# A nanobody against a Methylacidiphilum host-attachment protein

The target, annotated as a protein required for attachment to host cells, or possibly one domain of it: MRLDIIIVADLGQIKAFKVIRDELTAHSHVQLIDDQIIEMGRKKLKDIDTDKQGEFAVVSYPLTGERSVGERHNEKLEIRRKLICELSKIIGQIIKKYNPSAWALSATAEILPRIIENLDQATKKNLIKTIPADLTKIDKTEILQRFGVK

The starting binder, a 125-residue nanobody: DVQLVESGGGLVQPGGSLRLSCAASGRNLSEIITGWFRQAPGKAREFVVAILGDYPFKDAVSLEGRFTISRDNAKNTVYLQINSLRPEDTAVYYCASGEWFPPFGKISDSDMDYWGQGTLVTVSS

This is the structural model for those sequences.
Amino acid sequence: MRLDIIIVADLGQIKAFKVIRDELTAHSHVQLIDDQIIEMGRKKLKDIDTDKQGEFAVVSYPLTGERSVGERHNEKLEIRRKLICELSKIIGQIIKKYNPSAWALSATAEILPRIIENLDQATKKNLIKTIPADLTKIDKTEILQRFGVK
Amino acid sequence: DVQLVESGGGLVQPGGSLRLSCAASGRNLSEIITGWFRQAPGKAREFVVAILGDYPFKDAVSLEGRFTISRDNAKNTVYLQINSLRPEDTAVYYCASGEWFPPFGKISDSDMDYWGQGTLVTVSS
């Protein structure tokens, strides 16, 4: 079964590519068909990291009303869970729109299984290949090689 | 290149337990799917269980709950805990890993890019 659509994602971006075969040369290339930036994910994770120095000094204080290191850690986990849910929703919308006969997905190993868990059964049906890597920054000419397409 | 070295095989009595280890080098195991296959005498090699990060991928063989996969990120090592060992569990156990995987359906040996040499588990009655 030949790949029709390739989706690459991380917590801040989703790119979708259509796989196009040139019948004369028997070579394939990709066309970018969707590119969504997830501003909430980039901004909220950056904001938490920026606050790290200020929170360090407060962690030494008993009961001043400041949030503890454990509470900040739990906030980061909740933000990641919400972003993974958002990624899965957007991916599902792309697949529903284009209805590919076969598609593939990459995301880091940390988030990839969680993204897949959140996809509905109709979306999962034609997902034939997954790669546990963040490929959102690689050149589109290298996408096909990473997915094993000529 | 990824290198996989299994250990922990041996002779055990029925009802016993073993923990197999698979130490990896060349890649962080949290970045690739890694798991276990086994080949009993006279039989085809079969998938047992795999893990990606902390997420296990199980086949029907592992669903009985006797096989548990885990990972120690600090040691870059994957473990297979086998409990309530039976004579039919006698096999060579192989650690394998791959750069990609099919998320549904059976993970097969052709999906794996890297293989260990195997460790023998013998369950004698």
């Amino acid at each position: 079964m030949r790949l029709d659509i390739i989706i690459v994602a991380d917590l801040g971006q989703i790119k979708a590519f259509k796989v196009i075969r040139d019948e004369l040369t028997a070579h394939s290339h990709v066309q970018l068909i969707d590119d969504q930036i997830i501003e909430m994910g980039r901004k909220k994770l950056k904001d938490i990291d920026t606050d790290k120095q200020g929170e360090f000094a407060v962690v030494s204080y008993p009961l001043t009303g400041e949030r503890s290191v454990g509470e900040r850690h739990n906030e980061k986990l909740e933000i990641r869970r919400k972003l993974i849910c958002e990624l899965s929703k957007i991916i599902g919308q792309i697949i529903k729109k284009y209805n590919p006969s076969a598609w593939a997905l990459s995301a880091t190993a940390e988030i990839l299984p969680r993204i897949i868990e959140n996809l509905d059964q109709a979306t999962k049906k034609n997902l034939i290949k997954t790669i546990p890597a963040d490929l959102t920054k690689i050149d589109k000419t290298e996408i096909l090689q990473r997915f094993g397409v000529k | 290149d990824v290198q996989l070295v299994e250990s922990g095989g041996g002779l055990v009595q029925p009802g016993g337990s073993l923990r197999l280890s698979c130490a990896a080098s060349g890649r962080n195991l949290s970045e690739i799917i890694t798991g276990w296959f086994r080949q009993a005498p006279g039989k085809a090699r079969e998938f047992v269980v795999a893990i990606l990060g902390d997420y296990p991928f199980k086949d029907a063989v592992s669903l009985e709950g006797r096989f548990t996969i885990s990972r120690d990120n600090a040691k870059n090592t994957v473990y297979l805990q086998i409990n309530s060992l039976r004579p039919e569990d006698t096999a060579v156990y192989y650690c394998a890993s791959g750069e990609w995987f099919p998320p549904f359906g059976k993970i097969s040996d052709s999906d794996m890019d890297y293989w260990g040499q195997g460790t023998l588990v013998t369950v004698s009655s």

## The site

The site spanned a helical surface of the target (Leu112, Pro113, Ile116, Glu117, Lys124, Lys125), a strand (Lys129 to Pro132) and the loop residues Ala109, Leu127 and Ile128. Initially, the binder's CDR2 placed Leu52 and Tyr55 around target Pro113. In CDR3, Trp100 and Phe101 lay along the strand, Pro103 met target Leu127 and Thr130, and Phe104 reached the helical surface. Numbering is sequential along each chain, with no antibody scheme applied.

All structures and effects on binding were computed from a model of the interface, and none was measured. Each round edited the best design so far and was compared with it.

## CDR3 and the target strand

In round 1, Glu99→Asp was predicted to improve binding and was kept. Both acidic residues only grazed target Ile131 and Pro132, so the contacts did not explain the gain.

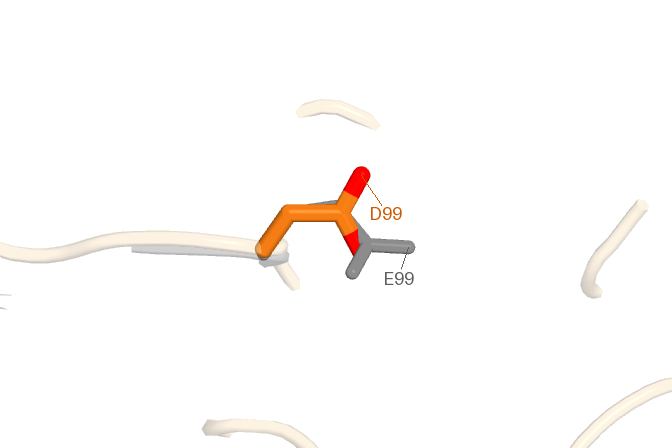
Glu99→Asp, with no target residue near enough to draw; close-ups show old side chains in gray, new ones in orange and target residues in blue. Each close-up shows one of several predicted models, with close polar atoms joined by dashes; the text goes by what most predictions agree on, which may be fewer bonds.

Round 2 combined Trp100→Gly, Pro102→Asn and Phe104→Asn. Predicted binding was stronger, and all three were carried forward. Gly100 gave up tryptophan's packing on target Lys129. Asn102 packed against target Ile128, which proline had hardly reached, and hydrogen-bonded to its backbone. Asn104 exchanged phenylalanine's packing on target Ile116, Lys124 and Leu127 for hydrogen bonds to the backbone of Lys124, Lys125 and Leu127. The binder's Pro103 also gained target Ile116, while Phe101 lost Leu112. Amides plausibly suited this exposed backbone, although no edit could be credited alone.

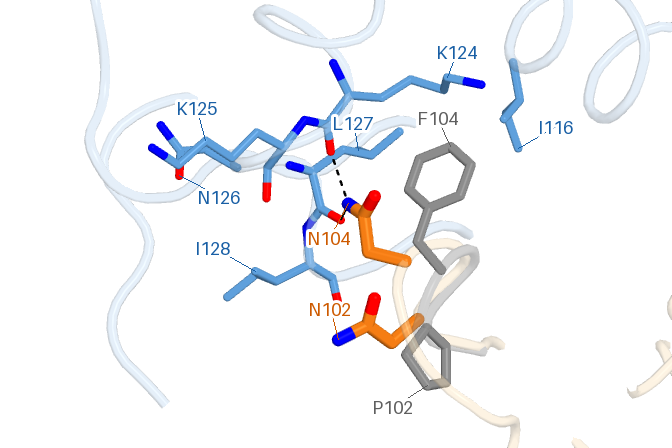
Phe104→Asn and Pro102→Asn beside target Ile116 and Lys124 to Ile128.

## CDR2 and the middle of CDR3

Phe57→Ile and Asn102→Trp, in round 3, made predicted affinity far lower. The binder could no longer be placed reliably. Phe57 had rested on target Pro113, a typical partner for an aromatic ring, and Asn102 had bonded to the target's Ile128 backbone. Either loss might have been responsible.

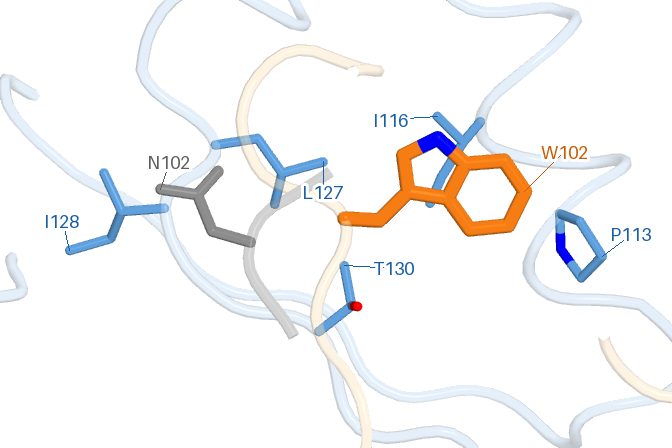
Asn102→Trp near target Ile116, Leu127, Ile128 and Thr130.

Round 4 paired Leu52→Gly with Phe101→Tyr and was computed to be highly unfavorable, yielding no dependable complex. Glycine removed a side chain that had packed among target Ala109, Pro113 and Pro132. Tyrosine added a hydroxyl to a residue hydrogen-bonded to the target's Thr130 backbone. The two effects could not be separated.

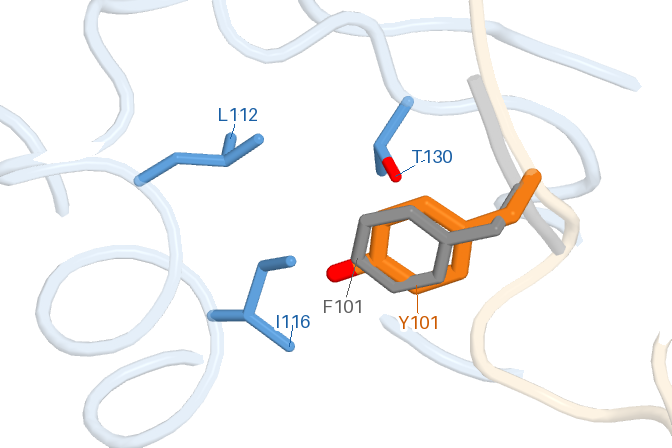
Phe101→Tyr with target Leu112, Ile116 and Thr130.

With Tyr55→Ile in round 5, predicted binding was weaker. Tyrosine had packed on target Pro113 and Glu117, whereas isoleucine kept Pro113 and met Arg114 instead. The longer, flat ring probably covered this helix better than a branched aliphatic group.

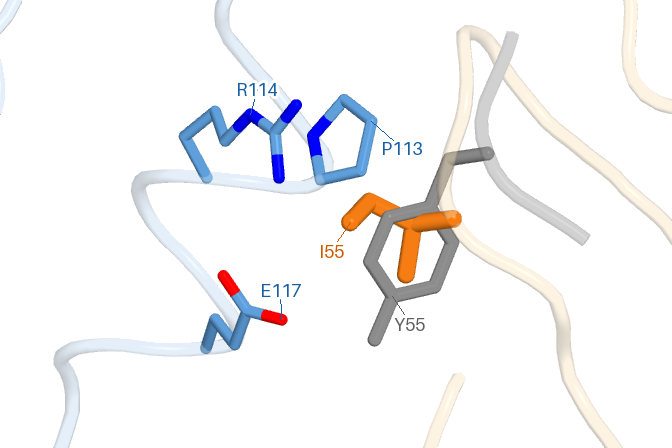
Tyr55→Ile beside target Pro113, Arg114 and Glu117.

Round 6 made the single edit Phe101→Thr, which was predicted to impair binding severely. The model found no convincing arrangement. Threonine could in principle have retained the main-chain pairing with target Thr130, so the phenyl ring probably helped to seat the loop.

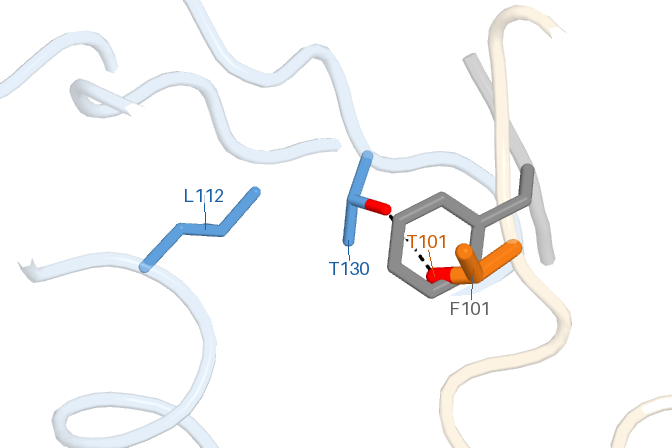
Phe101→Thr with target Leu112 and Thr130.

For Ser30→Met, Phe57→Met and Asp99→Ser in round 7, predicted affinity was lower. The binder's residues 30 and 99 remained marginal, near target Ala109 and the strand respectively, but Met57 did not hold phenylalanine's contact with target Pro113. That loss was a plausible cause, though it was not isolated.

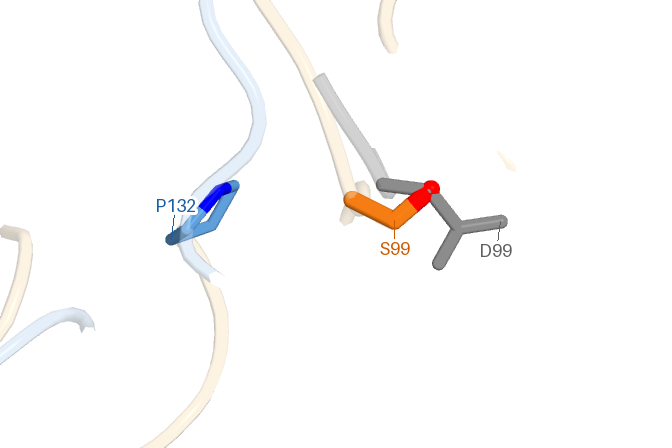
Asp99→Ser near target Pro132.

Round 8 brought together Tyr55→Phe, Phe57→Asp and Pro103→Leu, and predicted binding was much weaker. The complex became too uncertain to assign contacts. The edits removed a hydroxyl from the ring by target Glu117, put a charge where an aromatic ring had met Pro113, and replaced a rigid proline nestled against Ile116, Leu127 and Thr130. Any of these could have contributed.

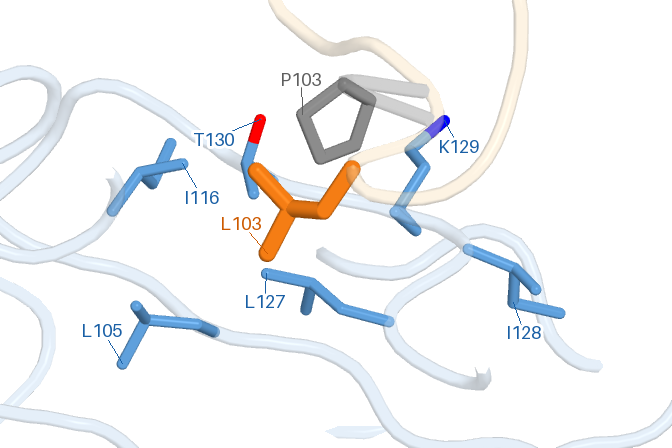
Pro103→Leu, laid onto the earlier design's pose, among target Ile116, Leu127 and Thr130.

## The target's Ile128 loop and the surface around Pro132

Asn102→Met, in round 9, was predicted to diminish binding. Methionine only brushed target Ile128, losing both the packing and the backbone hydrogen bond, although the binder's Pro103 gained contact with target Lys129. This single edit suggested that the amide mattered, since methionine cannot donate a side-chain hydrogen bond.

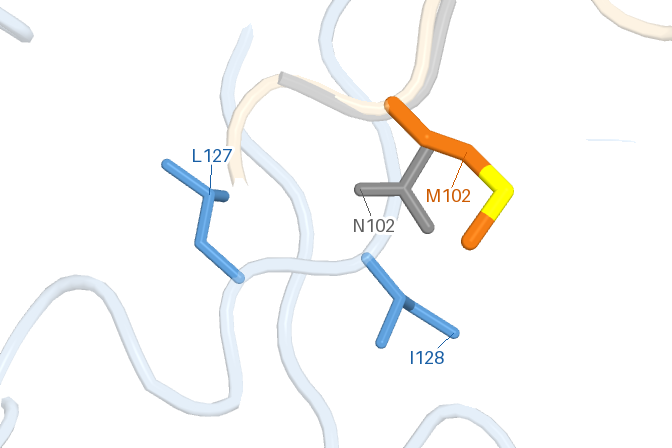
Asn102→Met beside target Leu127 and Ile128.

Round 10 introduced Glu31→Met, Leu52→Thr and Asp99→Ile. Predicted affinity fell steeply, and no trustworthy binding mode emerged. Glu31 and Asp99 had merely skimmed the target around Pro132, while Leu52 had packed on Ala109, Pro113 and Pro132. A shorter, more polar residue at that nonpolar patch was the likeliest culprit, though the other edits may have affected the loops.

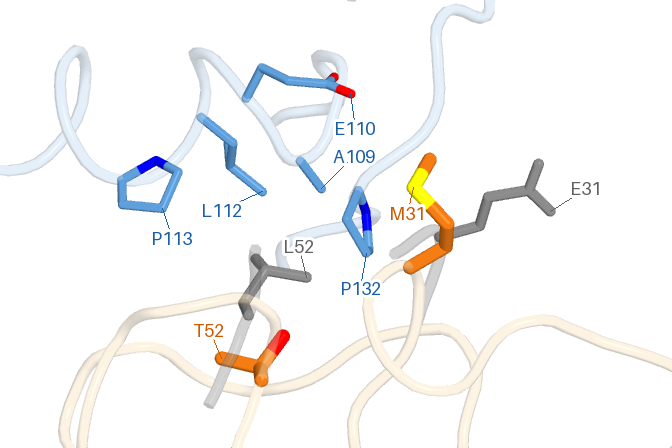
Leu52→Thr and Glu31→Met near target Ala109, Pro113 and Pro132.

In round 11, Ser30→Asn, Tyr55→Asp and Phe101→Gly were together computed to be very unfavorable. The binder's position was left unresolved. Ser30 had been peripheral, but the other edits stripped away aromatic rings at the target's helix and strand. Aspartate may also have been repelled by target Glu117.

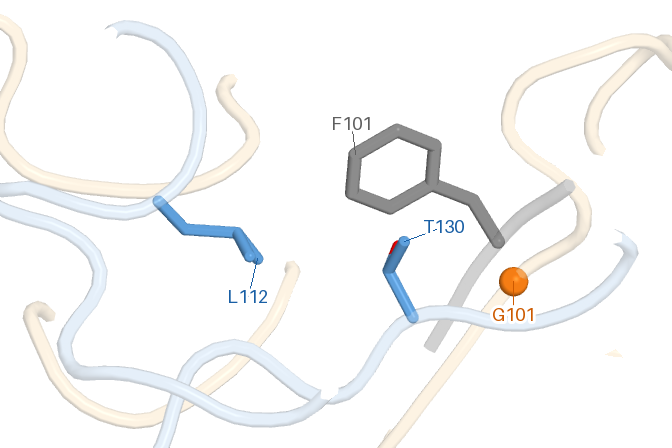
Phe101→Gly with target Leu112 and Thr130.

Round 12 changed Gly100→Ser, which was predicted to boost binding and was retained. Glycine had only skirted the target strand from Lys129 to Pro132, whereas serine packed on Lys129. A small side chain may have restored this contact without crowding, while making the loop less flexible.

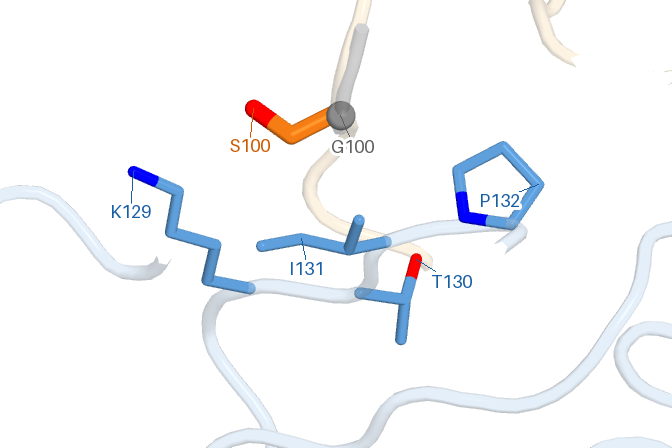
Gly100→Ser against target Lys129 to Pro132.

Predicted binding became far weaker with Leu52→Tyr in round 13, and the model could not settle on a complex. The space among target Ala109, Pro113 and Pro132 was probably too tight for tyrosine. Together with the glycine and threonine variants, which carried other edits, this suggested a need for a medium-sized hydrophobic residue.

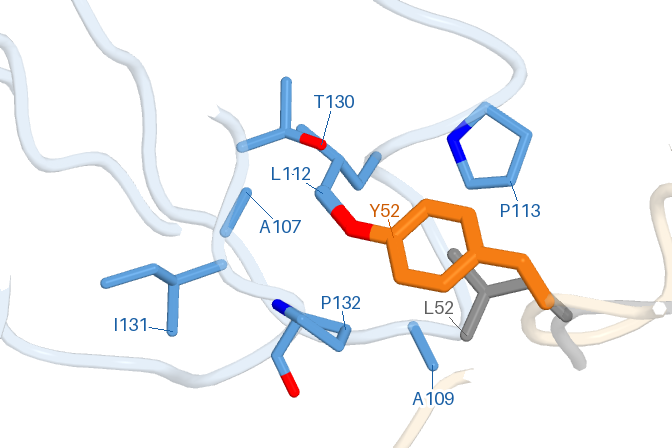
Leu52→Tyr among target Ala109, Leu112, Pro113 and Pro132.

## CDR3 along the target backbone, and CDR1

Asn104→Gln, in round 14, left predicted affinity essentially unchanged and was not adopted. Glutamine preserved the hydrogen bonds to the backbone of target Lys124 and Leu127, and packed on Lys125 instead of bonding to it. The site apparently accepted an amide of either length.

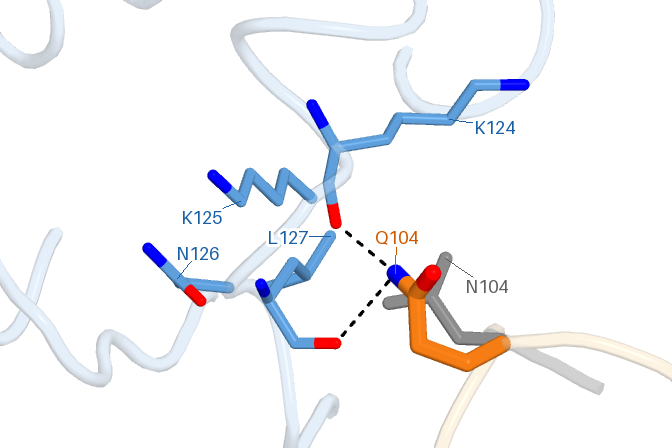
Asn104→Gln beside target Lys124 to Leu127.

Round 15 joined Phe57→Ser with Phe101→Ile and was predicted to diminish binding sharply. No credible placement remained. Phe57 had packed on target Pro113, and Phe101 had both packed on and hydrogen-bonded to Thr130. Because both rings were removed, the round could not show whether isoleucine alone would serve at 101.

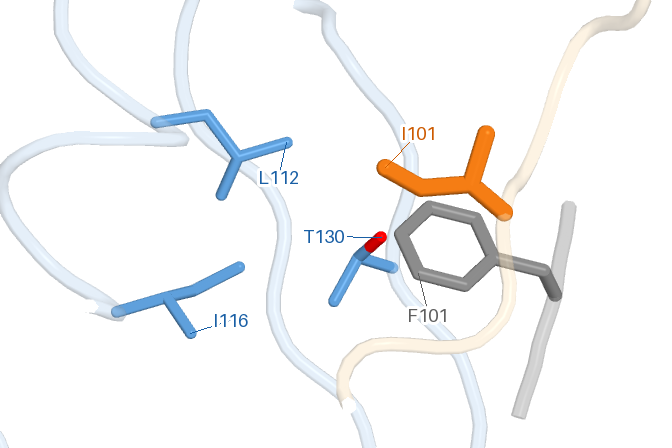
Phe101→Ile with target Leu112, Ile116 and Thr130.

After Ser100→Arg in round 16, predicted affinity was far lower. Arginine kept the contact with target Lys129, added Ile131 and hydrogen-bonded to the Arg146 backbone. The binder's Phe101 regained target Leu112, while Asn104 lost its bond to Lys125. These changes did not account for so large a drop. Positive charge near target Lys129 and Arg146 may have been costly, since the bulky but neutral tryptophan had been accommodated earlier.

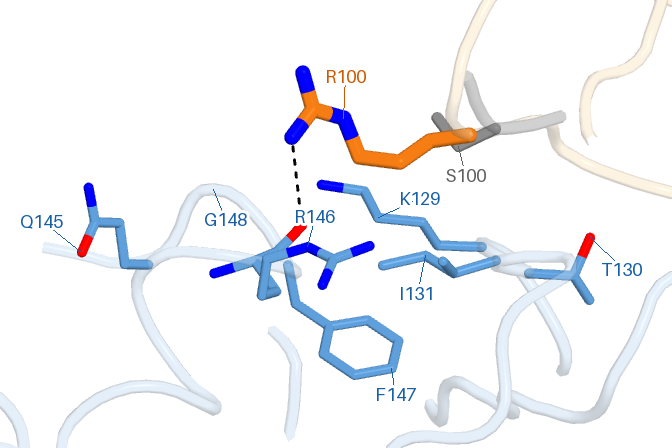
Ser100→Arg near target Lys129, Ile131 and Arg146.

Round 17 combined Ser30→Ala with Asp99→Glu. Predicted binding was stronger, and both were kept. Ala30 just reached target Ala109, without serine's faint contacts with Glu110 and Pro132, and residue 99 stayed at the strand's margin. The binder's Phe101 shifted its packing from target Thr130 to Leu112, and Asn104 lost its bond to Lys125. The contacts offered no clear explanation. Because Asp99→Glu reversed round 1, either alanine supplied the gain or the preference at 99 depended on its surroundings.

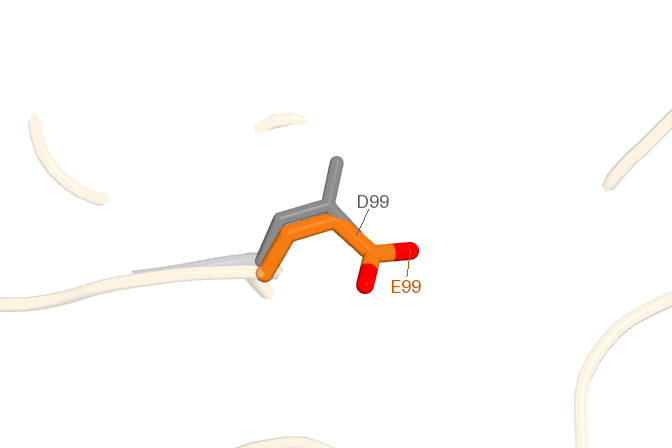
Asp99→Glu, with no target residue near enough to draw.

## What the target wants from a binder

The best design overall came from round 17. It differed from the start by Ser30→Ala, Trp100→Ser, Pro102→Asn and Phe104→Asn, with a confidently modelled interface and far stronger predicted binding.

Its sequence: DVQLVESGGGLVQPGGSLRLSCAASGRNLAEIITGWFRQAPGKAREFVVAILGDYPFKDAVSLEGRFTISRDNAKNTVYLQINSLRPEDTAVYYCASGESFNPNGKISDSDMDYWGQGTLVTVSS

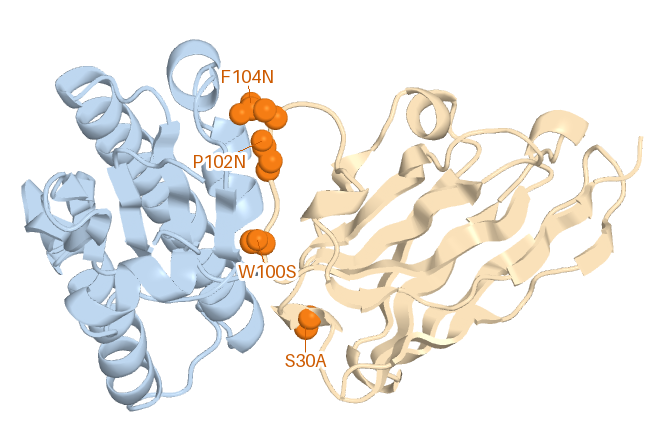
The final complex, with the target in pale blue, the binder in pale orange and side chains that differ from the start as orange spheres.

The predictions favored a binder that covered the target's nonpolar surface and hydrogen-bonded to the backbone beside it. In CDR2, this meant a medium-sized hydrophobic Leu52 among target Ala109, Pro113 and Pro132, an aromatic Tyr55 over Pro113 and Glu117, and probably an aromatic Phe57 on Pro113, although that position was never edited alone.

In CDR3, they favored a small, neutral Ser100 against target Lys129, and Phe101 packing on Leu112 while pairing with the Thr130 backbone. Asn102 supplied an amide for the target's Ile128 backbone, and either asparagine or glutamine at 104 did so for Lys124 and Leu127. Pro103, also never edited alone, fitted against target Ile116, Leu127 and Thr130. Binder positions 30 and 99 were peripheral, with preferences that remained unclear.

The predictions argued against a bulky ring at binder position 52, arginine at 100, methionine in place of the amide at 102, and removal of the aromatic rings at 55 and 101.